Nanobody replacements against a Deinococcus peptidoglycan-binding domain

The target is a peptidoglycan-binding domain-containing protein from Deinococcus, and the sequence used may be a single domain of it.

Target sequence: MPFGRTLKLQDNRLNGPDVLAVQNRLIALMLPARPGQGDGWYGPVTTQTVRVFQRANGLPVTGMVDRVTWERLFSAAAQPFDAPTVP

Starting binder, a nanobody of 122 residues: QVQLVESGGGSVQAGGSLRLSCAASGSISSLRIIGWYRQAPGKQRELVAAISSGGSTKYADFVKGRFTISRDNAKNTVYLQMNSLKPEDTAVYYCKALKFDSRNPDAAYDYWGQGTQVTVSS

The target's site combines the helix residues A28, L29, R51, R55 and A56 with the loop residues L31, P32, V61 and A76 through D82. Numbering runs sequentially along each chain, without an antibody scheme, and CDR1, CDR2 and CDR3 are the nanobody's binding loops. All structures and outcomes here are model predictions, untested by experiment. Each variant is built on and compared with the current lead, initially the starting binder.

Does P to R at position 105 leave predicted binding unchanged?

Result: No, it goes down sharply. The backbone of P105, in CDR3, hydrogen bonds to the target's R55, whereas the variant has no reliable placement. Proline may hold the loop in shape, and arginine also brings positive charge near R55.

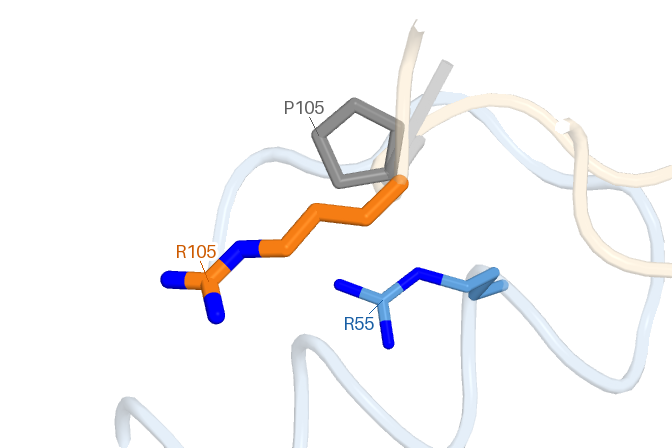
P to R at position 105 beside target R55, with the old side chain gray, the new one orange and target residues blue. The close-ups each come from a single predicted structure, whose polar contacts are dashed; only those that persist from model to model count as bonds in the text.

Do S to R at position 56 and L to E at position 98 together help, hurt or leave predicted binding alone?

Result: They hurt badly. In the lead, S56 of CDR2 rests on the target's L31 and P32, and L98 of CDR3 on its A56 and Q79. The variant cannot be docked with confidence. Charges may suit these largely nonpolar contacts poorly, but neither replacement can be singled out.

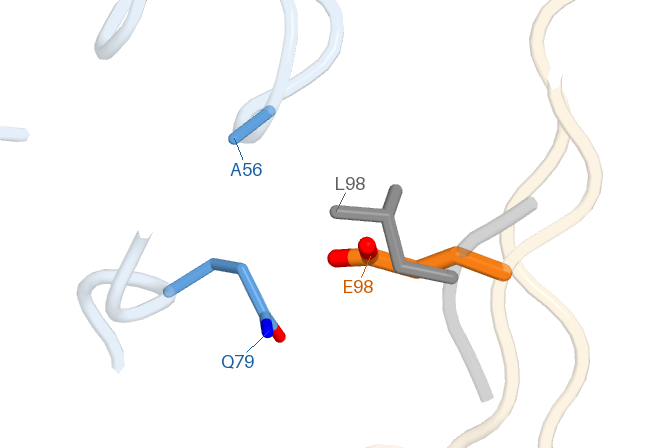
L to E at position 98 with target A56 and Q79, the variant overlaid on the earlier pose.

Assume D to Y at position 106 is introduced. Is binding predicted to drop?

Result: Yes, steeply. D106 in CDR3 lies against the target's V61, and with tyrosine the binding arrangement becomes uncertain. A small acid plausibly suits the neighborhood of the target's R51 and R55 better than a bulky ring.

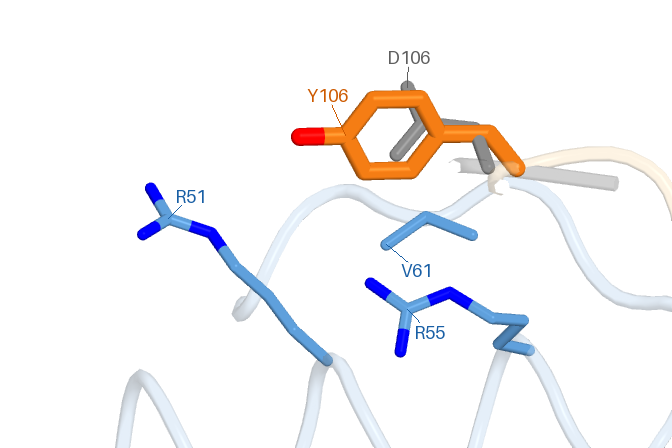
D to Y at position 106 with target R51, R55 and V61.

Is the variant with D to N at position 110 expected to bind more tightly or more loosely than the current lead?

Result: More tightly, and it becomes the lead. In CDR3, D110 only grazes the target's A56, while N110 grazes A56 and Q79. Elsewhere, the binder's S52 now meets target L31, and its F100 meets target A56. Shedding a negative charge at nearly constant size may let the loop settle better.

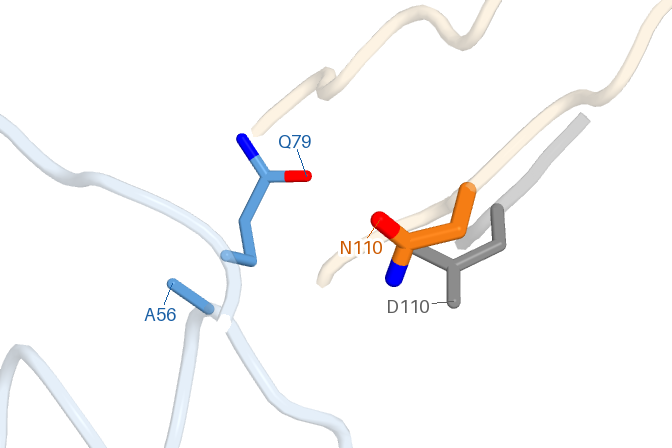
D to N at position 110 with target A56 and Q79.

How does predicted binding shift, if at all, with D to N at position 101?

Result: It shifts downward. The backbone of D101 in CDR3 hydrogen bonds to the target's R55, but N101 keeps no lasting contact. The binder's N104 also loses its bond to R55, while its S56 leaves target L31 and its F100 leaves target A56. Here the negative charge probably helps hold the loop around the arginine.

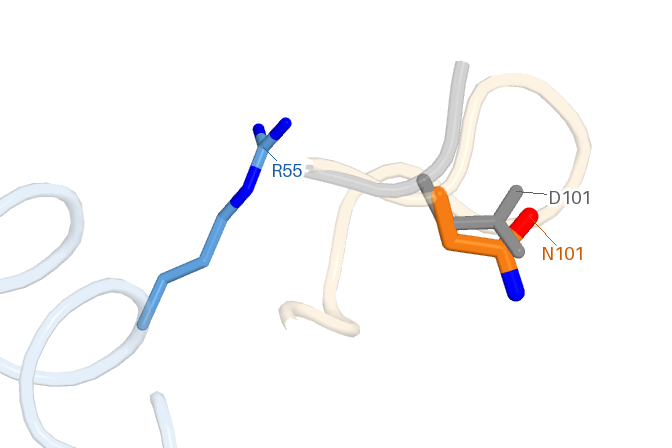
D to N at position 101 with target R55.

Is the variant with K to S at position 96 predicted to be a stronger binder?

Result: No, a far weaker one. K96 in CDR3 hydrogen bonds to the target's Q79, and the serine variant finds no dependable pose. Serine is presumably too short to make that bond.

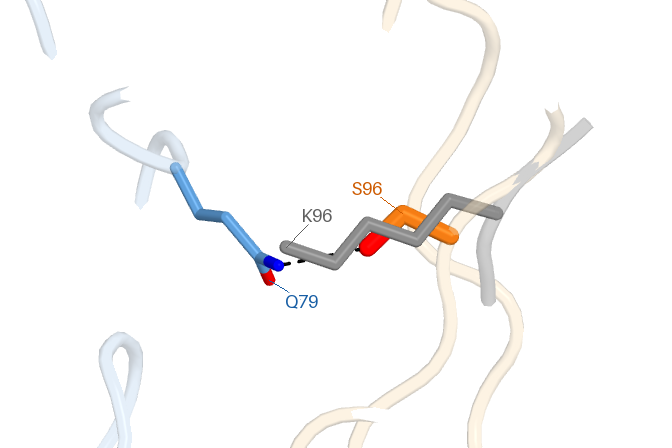
K to S at position 96 with target Q79.

Does I to L at position 33 leave predicted binding unchanged?

Result: No, it falls a long way. I33 in CDR1 sits against the target's L31 and F81, whereas leucine holds no stable contact. CDR3 also loses contacts with the target's Q79, A56 and R55. The two side chains are equally large and similarly greasy, so shape is the likely difference.

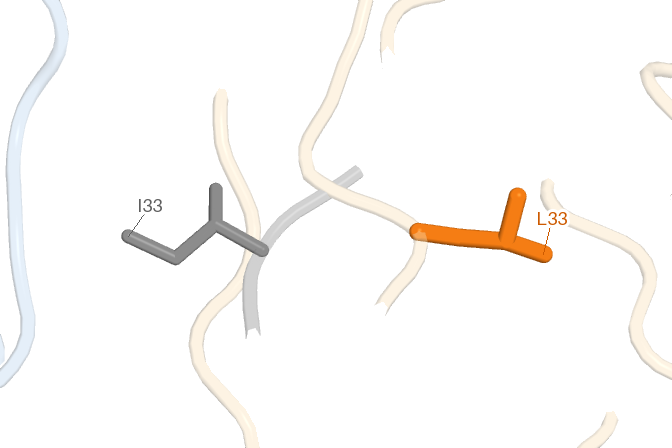
I to L at position 33, with the earlier binder overlaid on the new pose and no target residue drawn.

Rate the predicted effect of S to Q at position 56 with N to D at position 104: helps, hurts or neutral?

Result: Hurts, severely. The lead's S56 in CDR2 touches the target's L31 and P32, and its N104 backbone in CDR3 bonds to target R55. No trustworthy complex emerges for the variant. Both variants that enlarge position 56 fare badly, hinting at limited room, but each carries a second replacement.

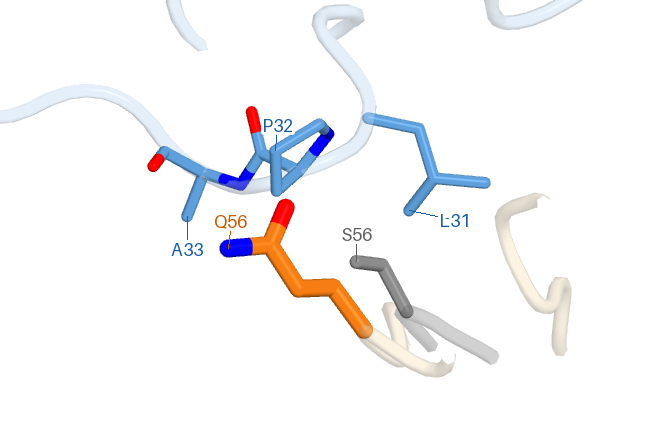
S to Q at position 56 with target L31, P32 and A33, the variant overlaid on the earlier pose.

Assume F to Y at position 100 and S to P at position 102 are introduced. Is binding predicted to drop?

Result: No, it is predicted to rise, and both CDR3 replacements join the lead. F100 lies against the target's R55 and A56, while Y100 keeps only R55. Position 102 makes no persistent contact as either residue. These contacts do not explain the gain. Proline may stiffen the loop and tyrosine adds a hydroxyl, but their contributions cannot be separated.

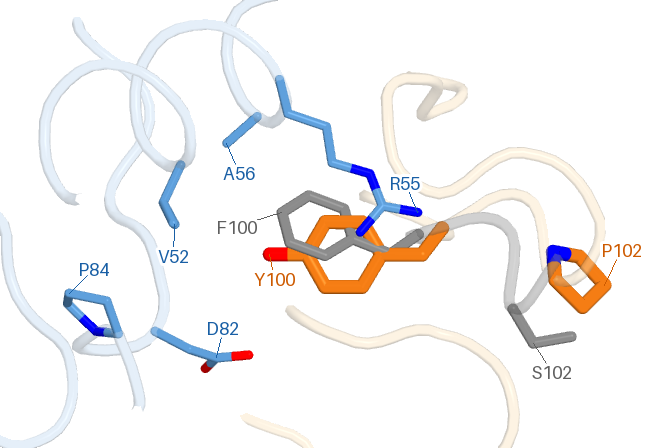
F to Y at position 100 and S to P at position 102 with target V52, R55, A56, D82 and P84.

Should A to W at position 107 make modelled binding tighter or looser?

Result: Much looser. A107 in CDR3 hydrogen bonds through its backbone to the target's R55, which W107 only brushes. The large ring probably keeps the backbone from approaching closely enough.

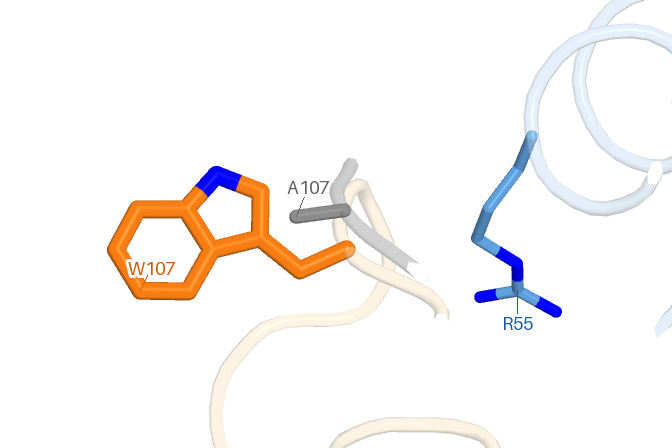
A to W at position 107 with target R55.

Which way, if any, does predicted binding move with K to E at position 58?

Result: Far downward. K58 in CDR2 lies across the target's L29, L31 and P80 and hydrogen bonds to the backbone of its A28 and M30. With glutamate, no convincing pose is found. A negative charge likely sits poorly among nonpolar side chains and backbone carbonyls.

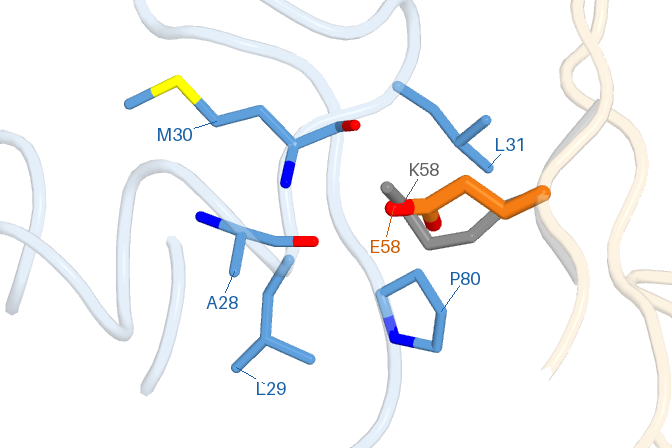
K to E at position 58 with target A28, L29, M30, L31 and P80, the variant overlaid on the earlier pose.

Is the variant with T to S at position 57 and A to V at position 108 a stronger binder in the model?

Result: No, it is weaker. Position 57 in CDR2 skims the target's L31 either way. In CDR3, A108 touches target R55, and V108 reaches A56 too. The binder's K96 gains packing on target Q79 and its D106 a backbone bond to R55, but its Y100 and P105 lose R55 and its K58 loses target P80. Valine may displace the loop, though its effect is not isolated.

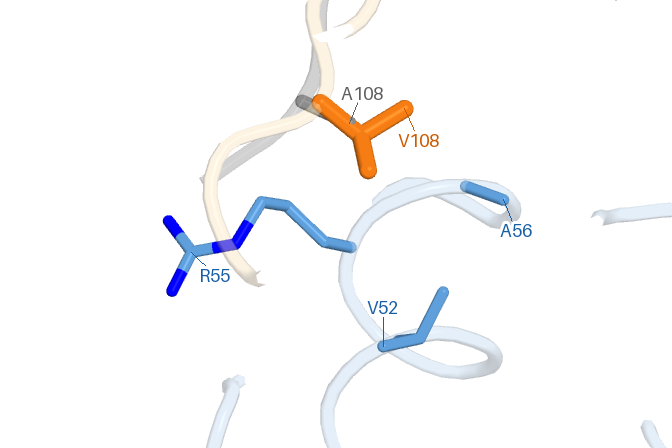
A to V at position 108 with target V52, R55 and A56, the earlier binder overlaid on the new pose.

Do T to S at position 57 and L to N at position 98 leave predicted binding unchanged?

Result: No, it drops heavily. Position 57 again just skims the target's L31. L98 in CDR3 rests on target A56, which N98 hardly reaches. Despite new packing on the target's Q79 and P80, the binder loses the hydrogen bonds from framework Y37 to Q79 and from N110 to the A56 backbone. Position 98 may need a nonpolar side chain, although it is never changed alone.

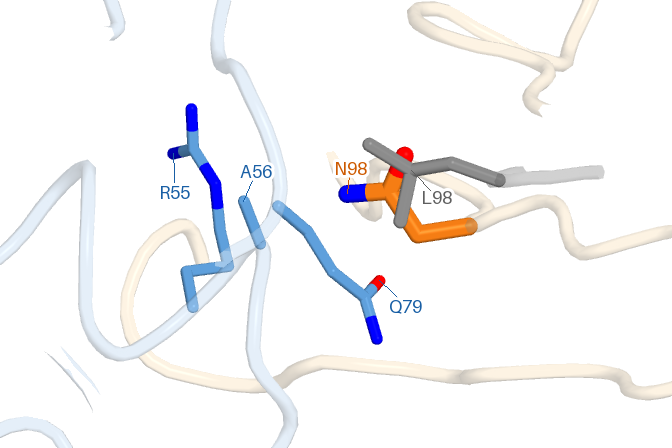
L to N at position 98 with target R55, A56 and Q79.

Is K to L at position 58 predicted to help, hurt or be neutral?

Result: It helps, and the variant takes the lead. Leucine gives up lysine's hydrogen bonds to the backbone of the target's A28 and M30 but still covers its L29, L31 and P80. The binder's Y100 also gains a hydrogen bond to target D82. Together with the glutamate result, this suggests a patch that prefers nonpolar cover, which lysine's long stem partly supplies.

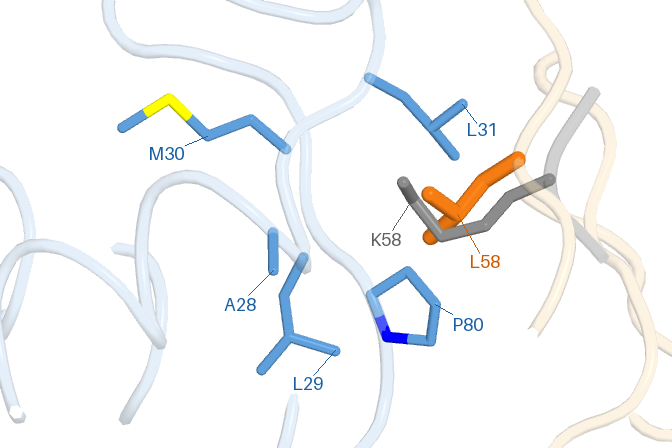
K to L at position 58 with target A28, L29, M30, L31 and P80.

Assume N to R at position 110 is introduced. Is binding predicted to drop?

Result: No, it stays about level, so asparagine is kept. Both side chains hydrogen bond to the backbone of the target's A56, and the variant adds contact between binder L98 and target Q79. This CDR3 position seems to accept neutral or positive hydrogen bond donors more readily than aspartate.

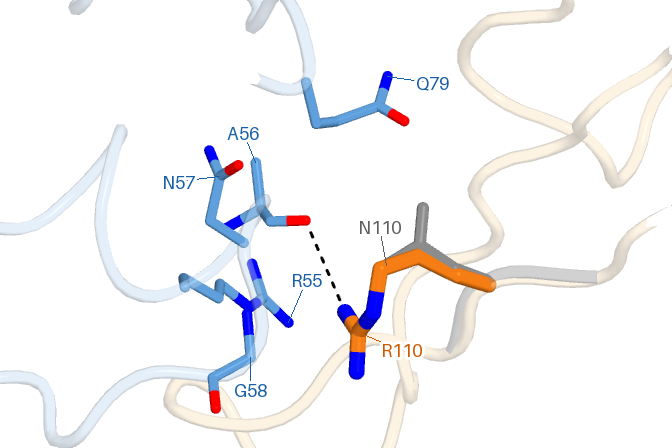
N to R at position 110 with target R55, A56, N57, G58 and Q79.

Is the variant with I to F at position 33 expected to bind more tightly or more loosely?

Result: More loosely. Phenylalanine keeps isoleucine's contacts with the target's L31 and F81 and adds D82, while binder L98 gains target Q79. The added contacts do not account for the decline. As with leucine, the fit may depend on isoleucine's branching close to the backbone.

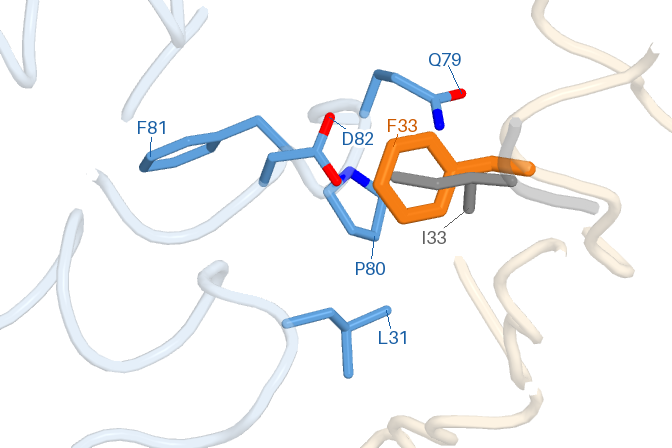
I to F at position 33 with target L31, Q79, P80, F81 and D82.

How does predicted binding shift, if at all, with S to N at position 52?

Result: It hardly shifts, and serine stays. Both residues touch the target's L31 from CDR2. N52 adds a hydrogen bond to target D82, but binder Y100 loses its own bond to D82, so the changes plausibly cancel.

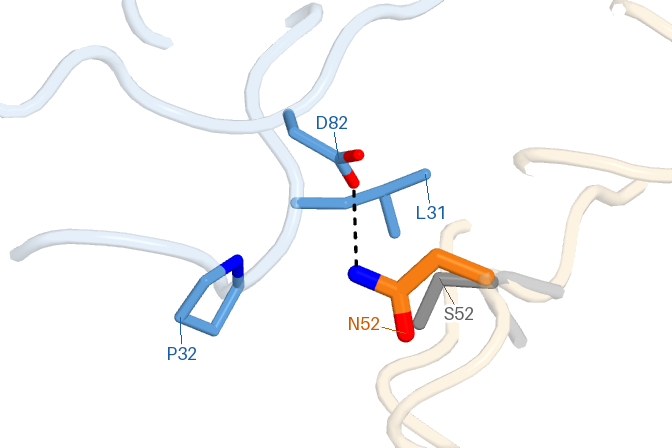
S to N at position 52 with target L31, P32 and D82.

Is the variant with A to Q at position 108 predicted to be a stronger binder?

Result: No, it is much weaker. A108 in CDR3 rests on the target's R55, whereas Q108 touches target A56 and hydrogen bonds to the backbone of both. Meanwhile, the binder's Y37, Y100 and D101 lose their bonds to the target's Q79, D82 and R55, respectively. As in the valine variant, extra bulk here appears to disturb the wider interface.

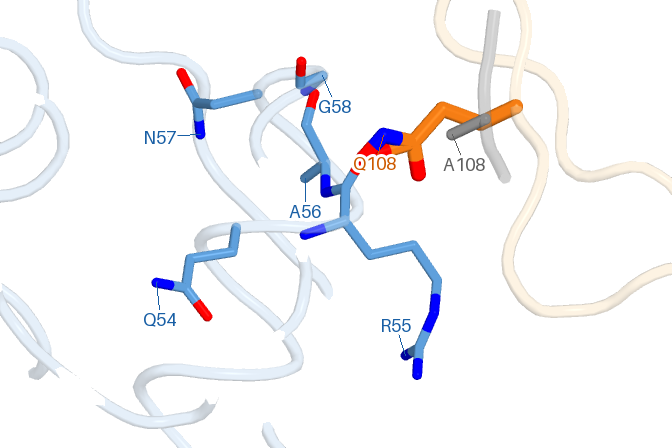
A to Q at position 108 with target Q54, R55, A56, N57 and G58.

The best design overall carries K to L at position 58, F to Y at position 100, S to P at position 102 and D to N at position 110. It is predicted to bind far better than the starting binder, with a confidently modelled interface.

Final sequence: QVQLVESGGGSVQAGGSLRLSCAASGSISSLRIIGWYRQAPGKQRELVAAISSGGSTLYADFVKGRFTISRDNAKNTVYLQMNSLKPEDTAVYYCKALKYDPRNPDAAYNYWGQGTQVTVSS

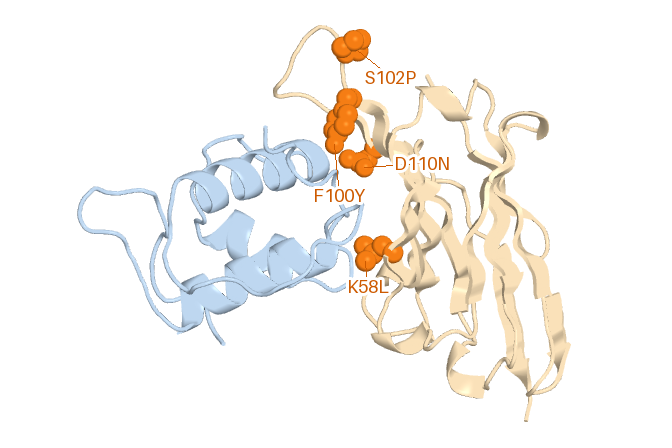
The whole final complex, with the target pale blue, the binder pale orange and side chains that differ from the start as orange spheres.

The predictions favor a binder whose CDR3 wraps the target's R55, using backbone hydrogen bonds from D101, N104, P105 and A107, with Y100 and A108 alongside. That loop does best with proline at 105, alanine at 107 and 108, and aspartate at 101 and 106, the latter forming a salt bridge with target R51. Nearby, the target's A56 is served by nonpolar L98 and a hydrogen bond donor at 110.

On the target's nonpolar patch of L29, L31, P80 and F81, the predictions favor leucine at binder position 58, isoleucine at 33 and, tentatively, a small residue at 56. Target Q79 takes hydrogen bonds from the binder's Y37 and long K96, while target D82 pairs with its R32 and Y100. The unvaried framework residues E46 and L47 meet target A76. The predictions disfavor bulky replacements at 105 through 108, negative charge at 58 or 110, a short side chain at 96, and new contacts that come at the cost of the existing network.